A glycine sat in a loop at the binding site on monooxygenase dmxR10, with no side chain to shield its backbone. Around it lay a methionine, a valine, a pair of prolines and an arginine, with aromatic residues on a nearby helix.

The target sequence was: MPGPAETQAATLAKFIEGWKTFTPEAWTETWTDDCTQNFLPFTMGVPPRTKPEVLKLLPSLLGVLHNYKLEIYSVLHDASKGKAAIYATSFADTPFGDFKWTNEYAVFLTFSEDGTQVSKLEEMVDTAFYKEFFPKFQKYMIEKGAPANH

The starting nanobody was: EVQLLESGGGEVQPGGSLRLSCAASGFDFFFFDMSWYRQAPGKQREWVSTIYFSGGTTYAESVKGRFTISRDNAKNTLYLQMSSLRAEDTAVYYCATKIRRIRDGTLRNREYWGQGTLVTVKP

Here is the predicted structure of the unmutated complex.
Amino acid sequence: MPGPAETQAATLAKFIEGWKTFTPEAWTETWTDDCTQNFLPFTMGVPPRTKPEVLKLLPSLLGVLHNYKLEIYSVLHDASKGKAAIYATSFADTPFGDFKWTNEYAVFLTFSEDGTQVSKLEEMVDTAFYKEFFPKFQKYMIEKGAPANH
Amino acid sequence: EVQLLESGGGEVQPGGSLRLSCAASGFDFFFFDMSWYRQAPGKQREWVSTIYFSGGTTYAESVKGRFTISRDNAKNTLYLQMSSLRAEDTAVYYCATKIRRIRDGTLRNREYWGQGTLVTVKP
Repeated sequence: MPGPAETQAATLAKFIEGWKTFTPEAWTETWTDDCTQNFLPFTMGVPPRTKPEVLKLLPSLLGVLHNYKLEIYSVLHDASKGKAAIYATSFADTPFGDFKWTNEYAVFLTFSEDGTQVSKLEEMVDTAFYKEFFPKFQKYMIEKGAPANH
Repeated sequence: EVQLLESGGGEVQPGGSLRLSCAASGFDFFFFDMSWYRQAPGKQREWVSTIYFSGGTTYAESVKGRFTISRDNAKNTLYLQMSSLRAEDTAVYYCATKIRRIRDGTLRNREYWGQGTLVTVKP
């Protein structure tokens, strides 16, 4: 029977593989039903996302991220506290001309009490990049989904 | 100081249209999910629609297909385009947002609401 640290490490490895795959199902595979995605920095002020909200919203984002690639810079695991941290970057092509997705992350995970799932995700993002990317994404989604008249 | 100011309410015939606005100040509007709620006389306040900072939208079943939520981040303004209005849409409409802050080392959620704008759909 694996110990608590080994159980958490297996969950962590599955989380990273799901993130590399980056489909809605793979991304959320390790999450508890009540897991939340929490954006950082705190001054960003964004409320937590529930798992149903993430599953509803993620497909449209994934629809504009082509050739997605995640690169892990470092991983730290503190088994006694039931936490892990991941520093990573991701890259993708977009349909916004020659604009590229180039996000950078510090991700903090809290494991469930039994260590088999992730119960909280805290994601520090590149807010300067977000302020550049999301206006283009929103414009694209409006133009793609716009009816024949305004 | 966070301020939310609704406008655009008024009287309208059944089947008519109306556009509500919510002017926002005192926070970085871009990063905040924004919502509309309404309260009819004698009823509890009910959620109408939310627009996420990323542009995604959600609607209450009672308004889906008739109401459209949108935002203009350059103007710090939230909108609700209402069409095919019915008597049951008569209510005071509020814009709202939730803001997470750290106070004394503790993460706290605060809700902010506008004063509301009255929409009356004539019988």

All structures and binding effects here were predicted by a model, and none was measured. Residues are numbered sequentially along each chain, without an antibody numbering scheme. Every trial edited the running best, initially the starting nanobody.

## Trial 1: CDR1 and CDR2

Incorporating F30Q, F31S and S54W was predicted to reduce affinity. In CDR1, F30 had rested against target Y130, K131 and P135, and F31 against target M44, T127 and K131. S54 in CDR2 had met target F134. The variant could not be placed reliably, so lost hydrophobic packing and crowding by tryptophan were only possible explanations. The start remained the running best.

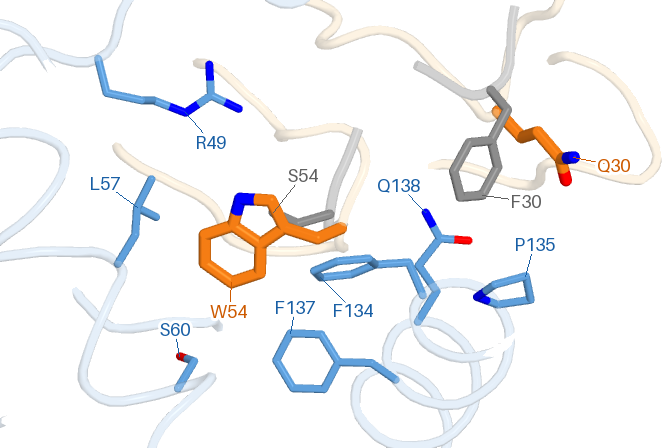
S54W and F30Q near target L57, F134 and P135, with old side chains gray, new ones orange and target residues blue. Throughout, dashed lines are the polar contacts of just the one model drawn; the description keeps to bonds found in a majority of the models.

## Trial 2: Aspartates in CDR1

Introducing F31D, F32D and S54F into the binder lowered its predicted affinity. F31 and F32 had covered target M44 and G45, respectively, and burying carboxylates there would probably carry a steep cost in lost hydration. No dependable binding geometry emerged to check this, and the edits were dropped.

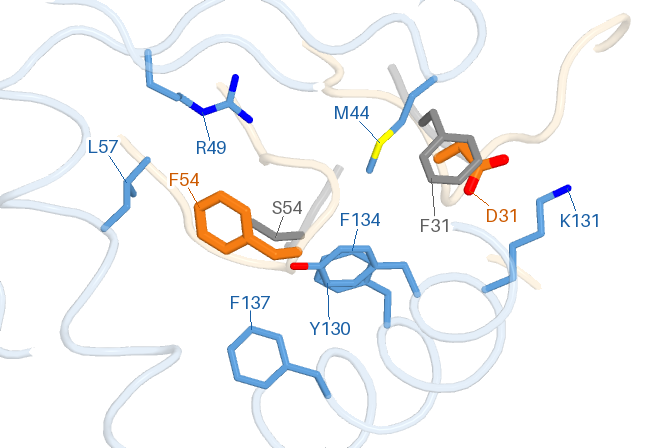
F31D and S54F beside target M44, Y130, K131 and F134.

## Trial 3: Positions 31 and 52

Put simply, F31T and Y52E made the binder stick less tightly in the model. Y52 in CDR2 had lain against target R49, E53 and L57, hydrogen bonding to the glutamate. A new negative charge might have repelled target E53, although the variant's placement was too uncertain to tell. Neither edit was kept.

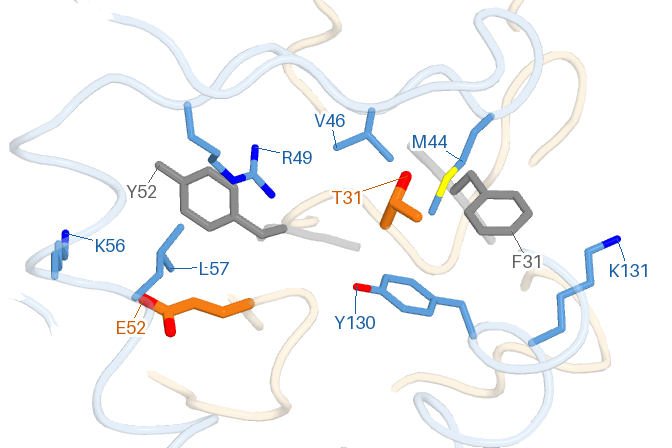
F31T and Y52E with target M44, R49, L57 and K131.

## Trial 4: CDR1 and CDR3

Incorporating D28N, F30D and L107I was expected to weaken binding. Asparagine removed the charge behind D28's salt bridge to target K131, aspartate replaced the F30 ring, and isoleucine reshaped a CDR3 contact with target F42. Without a trustworthy complex, the effects could not be separated, and the running best stood.

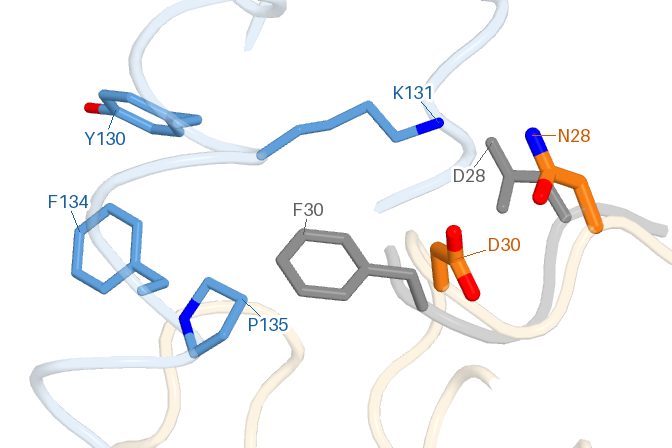
F30D and D28N near target Y130, K131 and P135.

## Trial 5: Two charged residues

Introducing D33N and R100L lowered the computed affinity. D33 in CDR1 had formed a salt bridge with target R49, while R100 in CDR3 had stretched along target V46, P47 and P48. Asparagine resembles aspartate in shape but lacks its charge, which suggested a cost from losing the ion pair. The model found no convincing arrangement, and both edits were discarded.

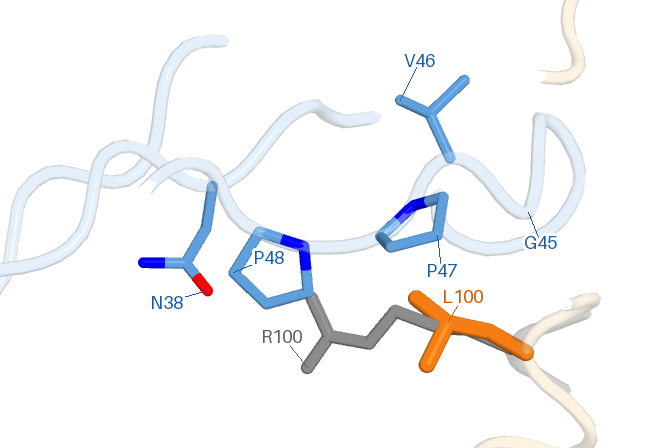
R100L beside target G45, V46, P47 and P48.

## Trial 6: Along CDR1

Put simply, D28G, F31R and F32L loosened the predicted binding. The edits removed the acidic partner of target K131, put a positive charge where F31 had touched that lysine, and shrank the side chain over target G45. Charge repulsion was plausible, but the new contacts were unresolved. The set was not retained.

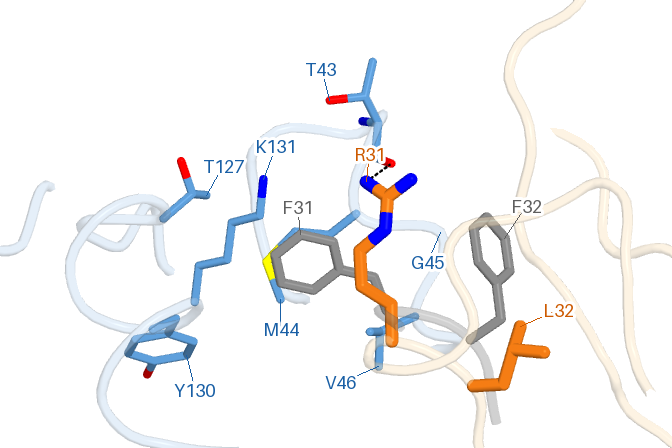
F31R and F32L with target M44, G45, T127 and K131.

## Trial 7: Positions 30 and 33

Incorporating F30L and D33T reduced the modelled affinity. Leucine stayed hydrophobic but lacked the flat ring that had met target Y130 and P135, and threonine could not form a salt bridge with target R49. Either might have mattered, as no reliable complex was obtained. The running best was unchanged.

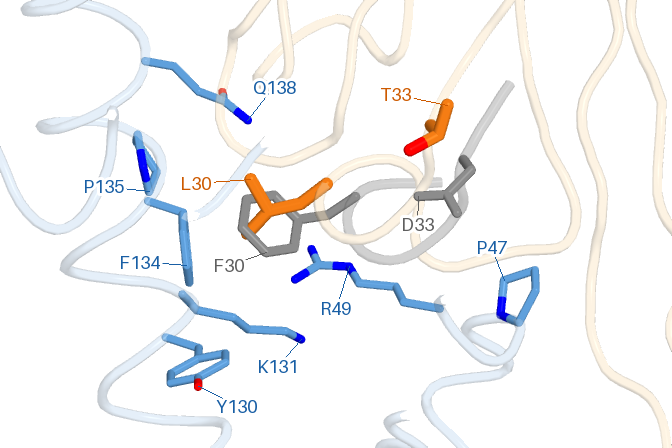
F30L and D33T near target R49, Y130 and P135.

## Trial 8: Asparagine and proline

Introducing D33N and I102P was predicted to lower affinity. The charge facing target R49 was removed again, while proline, which restricts the backbone, replaced a CDR3 residue that had leaned on target F42. The variant's position was uncertain, and it was set aside. Repeated losses implicated D33, though it had never been edited alone.

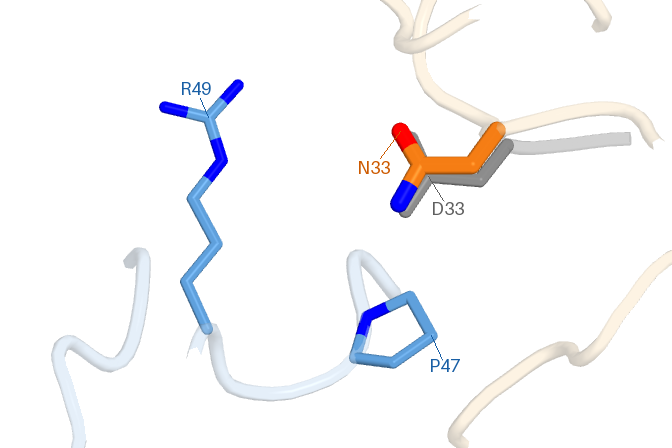
D33N beside target P47 and R49.

## Trial 9: An edit in each loop

Put simply, F32V, Y52Q and L107Y left the binder sticking about as tightly as before in the model. V32 made no lasting contact, Q52 touched only target L57, and Y107 stayed against target F42. Meanwhile, F31 reached target Y130, and the R100 backbone hydrogen bonded to the backbone of target G45. These gains may have offset the losses. The start remained the running best.

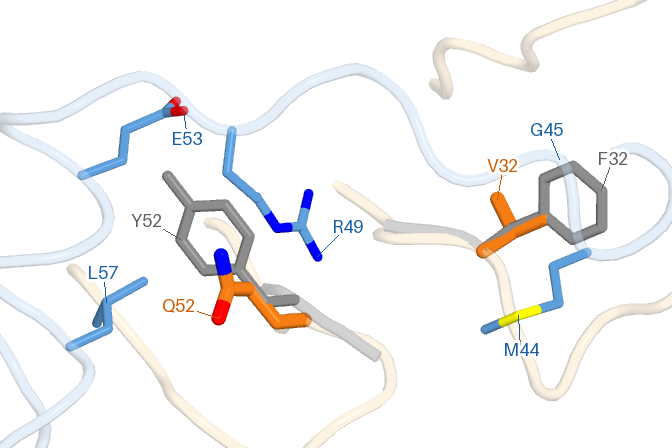
Y52Q and F32V with target G45, R49, E53 and L57.

## Trial 10: Three aromatic positions

Incorporating F30T, F31I and Y52N was computed to reduce affinity. Smaller side chains replaced rings that had covered target Y130, M44 and L57, respectively. Giving up so much surface at once may have been costly, but no well-defined complex showed what took its place. The edits were dropped.

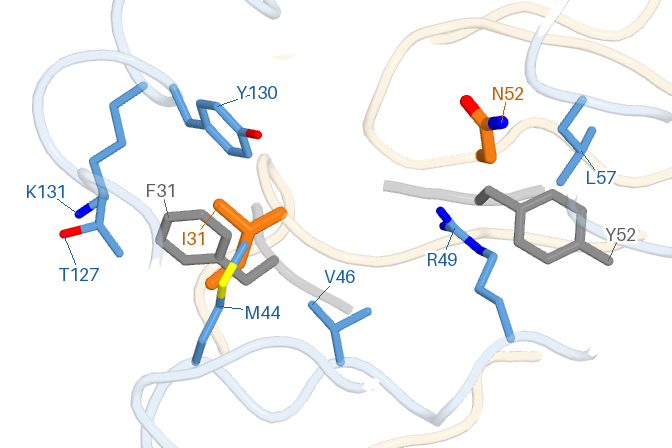
F31I and Y52N near target M44, R49, L57 and T127.

## Trial 11: CDR2 and CDR3

Introducing S54D, K98G and R100K lowered the expected affinity. Aspartate brought a charge to a position facing target F134. K98 had only grazed target G45 and P47, but glycine could have made CDR3 floppier, while lysine altered the side chain along the target's prolines. These remained guesses without a credible placement, and nothing was carried forward.

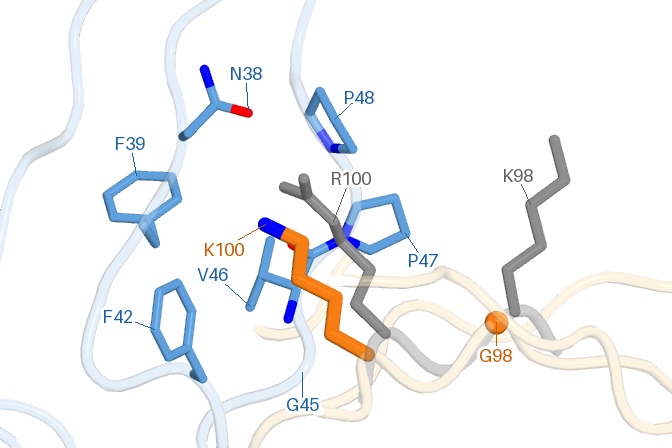
R100K and K98G beside target G45, V46, P47 and P48.

## Trial 12: Nonpolar side chains

Put simply, S54V, G55F and R100A made the binder stick far more tightly in the prediction. V54 kept the contact with target F134 and added a hydrogen bond, involving backbone, to target Q138. Where G55 had only brushed that glutamine, F55 lay against target F137 and M141, plausibly burying more of the helix's hydrophobic face.

A100 gave up arginine's packing and made a backbone-to-backbone hydrogen bond with target G45. Y52 traded its contacts with target R49 and E53 for a hydrogen bond to target K56, while F31 and F32 gained target Y130 and P47, respectively. No single edit could be credited, and all three entered the new running best.

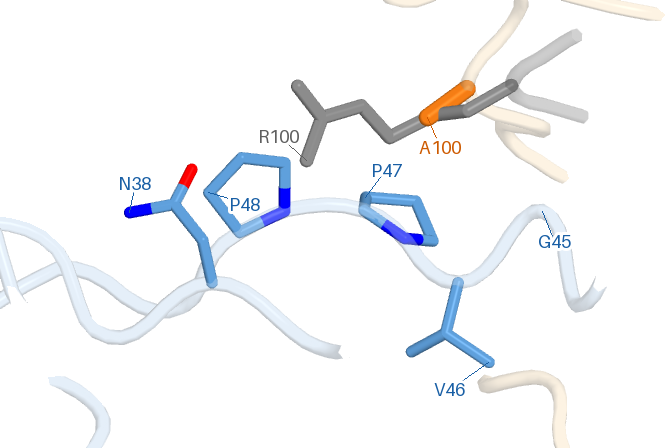
R100A with target N38, G45, P47 and P48.

## Trial 13: Facing the target loop

Incorporating F32H and K98T was predicted to boost affinity. F32 had spread across target G45, V46 and P47. H32 touched only the glycine but hydrogen bonded to its backbone, suggesting that a polar ring suited this exposed main chain. T98 settled against target P47, which lysine had scarcely reached, and F53 exchanged target Y130 for target V46. Both edits joined the running best.

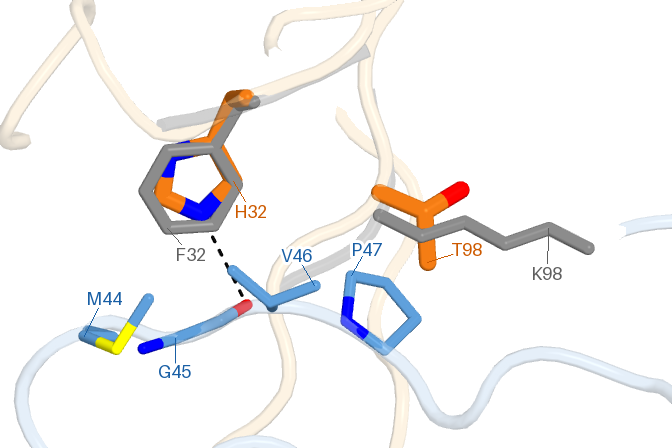
F32H and K98T beside target G45, V46 and P47.

## Trial 14: Positions 30, 52 and 99

Introducing F30L, Y52W and I99N lowered the modelled affinity. L30 kept target K131 and P135 but swapped target Y130 for F134. W52 touched target E53 as well as L57, and N99 hydrogen bonded to the backbone of target G45, which I99 had only skimmed. F31 lost target T127. These contacts did not clearly explain the decline, and the edits were discarded.

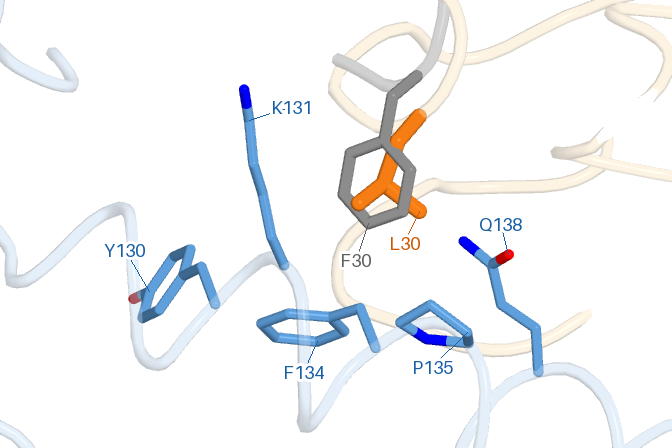
F30L near target Y130, K131, F134 and P135.

## Trial 15: Positions 31, 98 and 100

Put simply, F31L, T98V and A100R weakened the binder's predicted hold. L31 kept target M44 but lost target T127, Y130 and K131, while V98 stayed on target P47. The restored R100 kept the backbone bond to target G45, hydrogen bonded to target N38 and lay along target G45 and P48.

Elsewhere, F30, F53 and V54 gained contacts, but D28 lost its salt bridge and L107 lost target P48. Arginine may have displaced L107, though the mixed changes gave no clear cause. The running best stood.

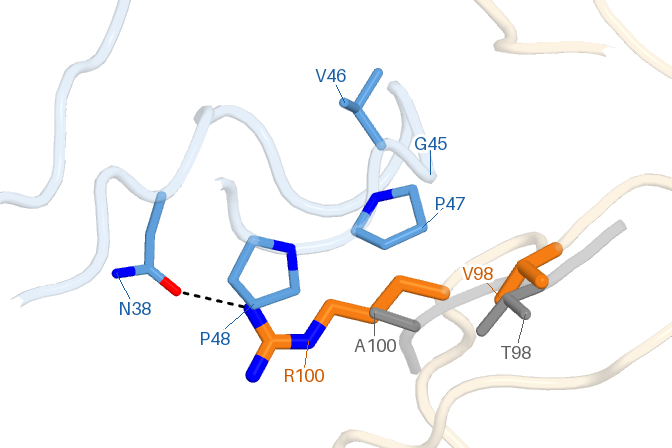
A100R and T98V with target N38, G45, P47 and P48.

## Trial 16: Amides and acids

Incorporating H32N, D33N and N109D was predicted to reduce affinity sharply. The edits removed the ring bonded to target G45 and the charge paired with target R49. They also put an acid in CDR3 where N109 had lightly touched target P47 and P48. Disturbing adjacent polar anchors could explain the large loss, but the complex could not be modelled with confidence. None of the edits was kept.

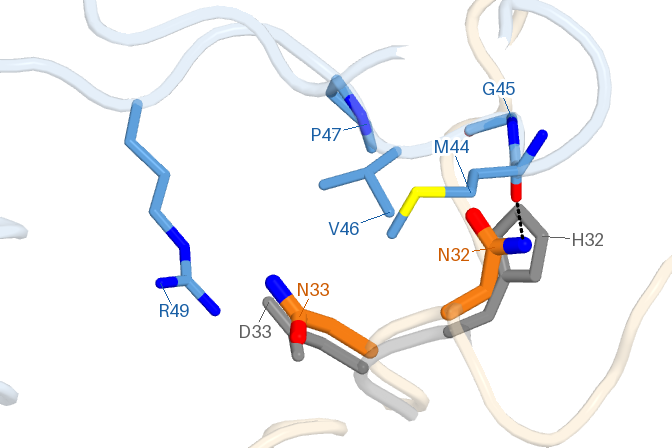
H32N and D33N beside target G45, P47 and R49.

## Trial 17: Aliphatic side chains

Introducing F31L, G56L and I99V raised the predicted affinity. L31 left target T127, Y130 and K131 and nestled against target M44 and V46. L56 in CDR2 reached target K56, whereas glycine had made no stable contact, and V99 sat against target G45 more firmly than isoleucine had.

H32 gained target V46, and F53 gained target R49 and F134. The added packing apparently outweighed the loss of D28's salt bridge and of F30's contacts with target Y130 and P135. Since F31L had also appeared in trial 15, its own effect remained unclear. This variant became the running best.

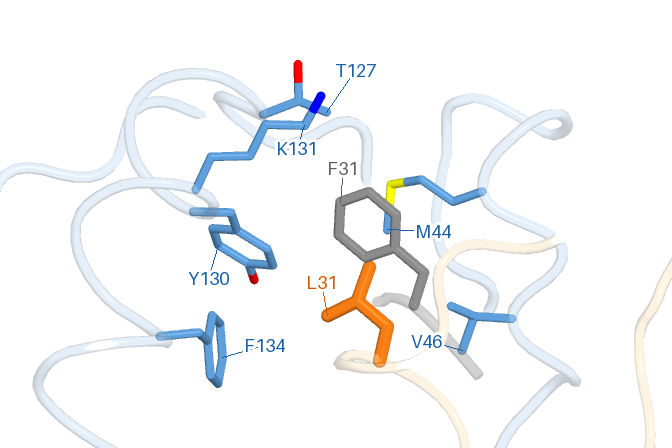
F31L near target M44, V46, Y130 and K131.

## The final design

The best design overall carried F31L, F32H, S54V, G55F, G56L, K98T, I99V and R100A. It was predicted to bind far better than the start, with a confidently modelled interface.

Its sequence was: EVQLLESGGGEVQPGGSLRLSCAASGFDFFLHDMSWYRQAPGKQREWVSTIYFVFLTTYAESVKGRFTISRDNAKNTLYLQMSSLRAEDTAVYYCATTVARIRDGTLRNREYWGQGTLVTVKP

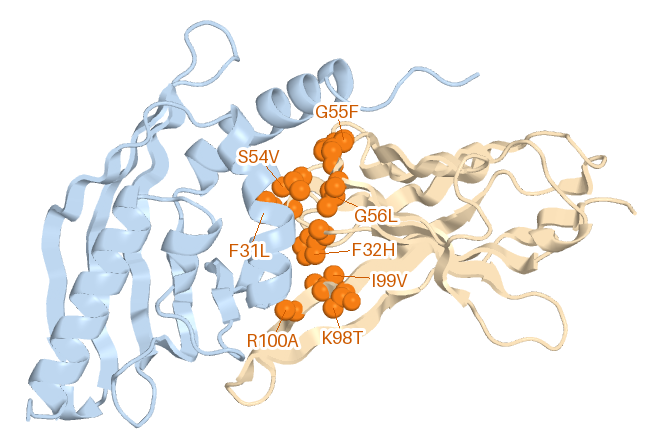
The final complex, with the target pale blue, the binder pale orange and side chains that differ from the start as orange spheres.

## What the predictions favored

Around target G45, the predictions favored backbone hydrogen bonds surrounded by compact side chains. Binder H32 and the A100 backbone supplied the bonds, while L31, T98 and V99 fitted along target M44 to P47. Binder I102 and L107 gave target F42 hydrophobic cover, and an acid at binder position 33 paired with target R49.

Against the helices, they favored a hydrophobic CDR2. In the final model, Y52 and L56 met target K56, the small branched V54 met target L57, S60 and F137, and the F55 ring met target Q138, M141 and I142. Binder F30 and F53 both touched target F134, and framework N73 hydrogen bonded to target Q138.

Because edits always came in groups, the cautions were inferences. The D28 salt bridge appeared dispensable, but the predictions went against every variant that neutralized D33, replaced F30, made binder position 31 polar or charged, or put a large ring or an acid at binder position 54.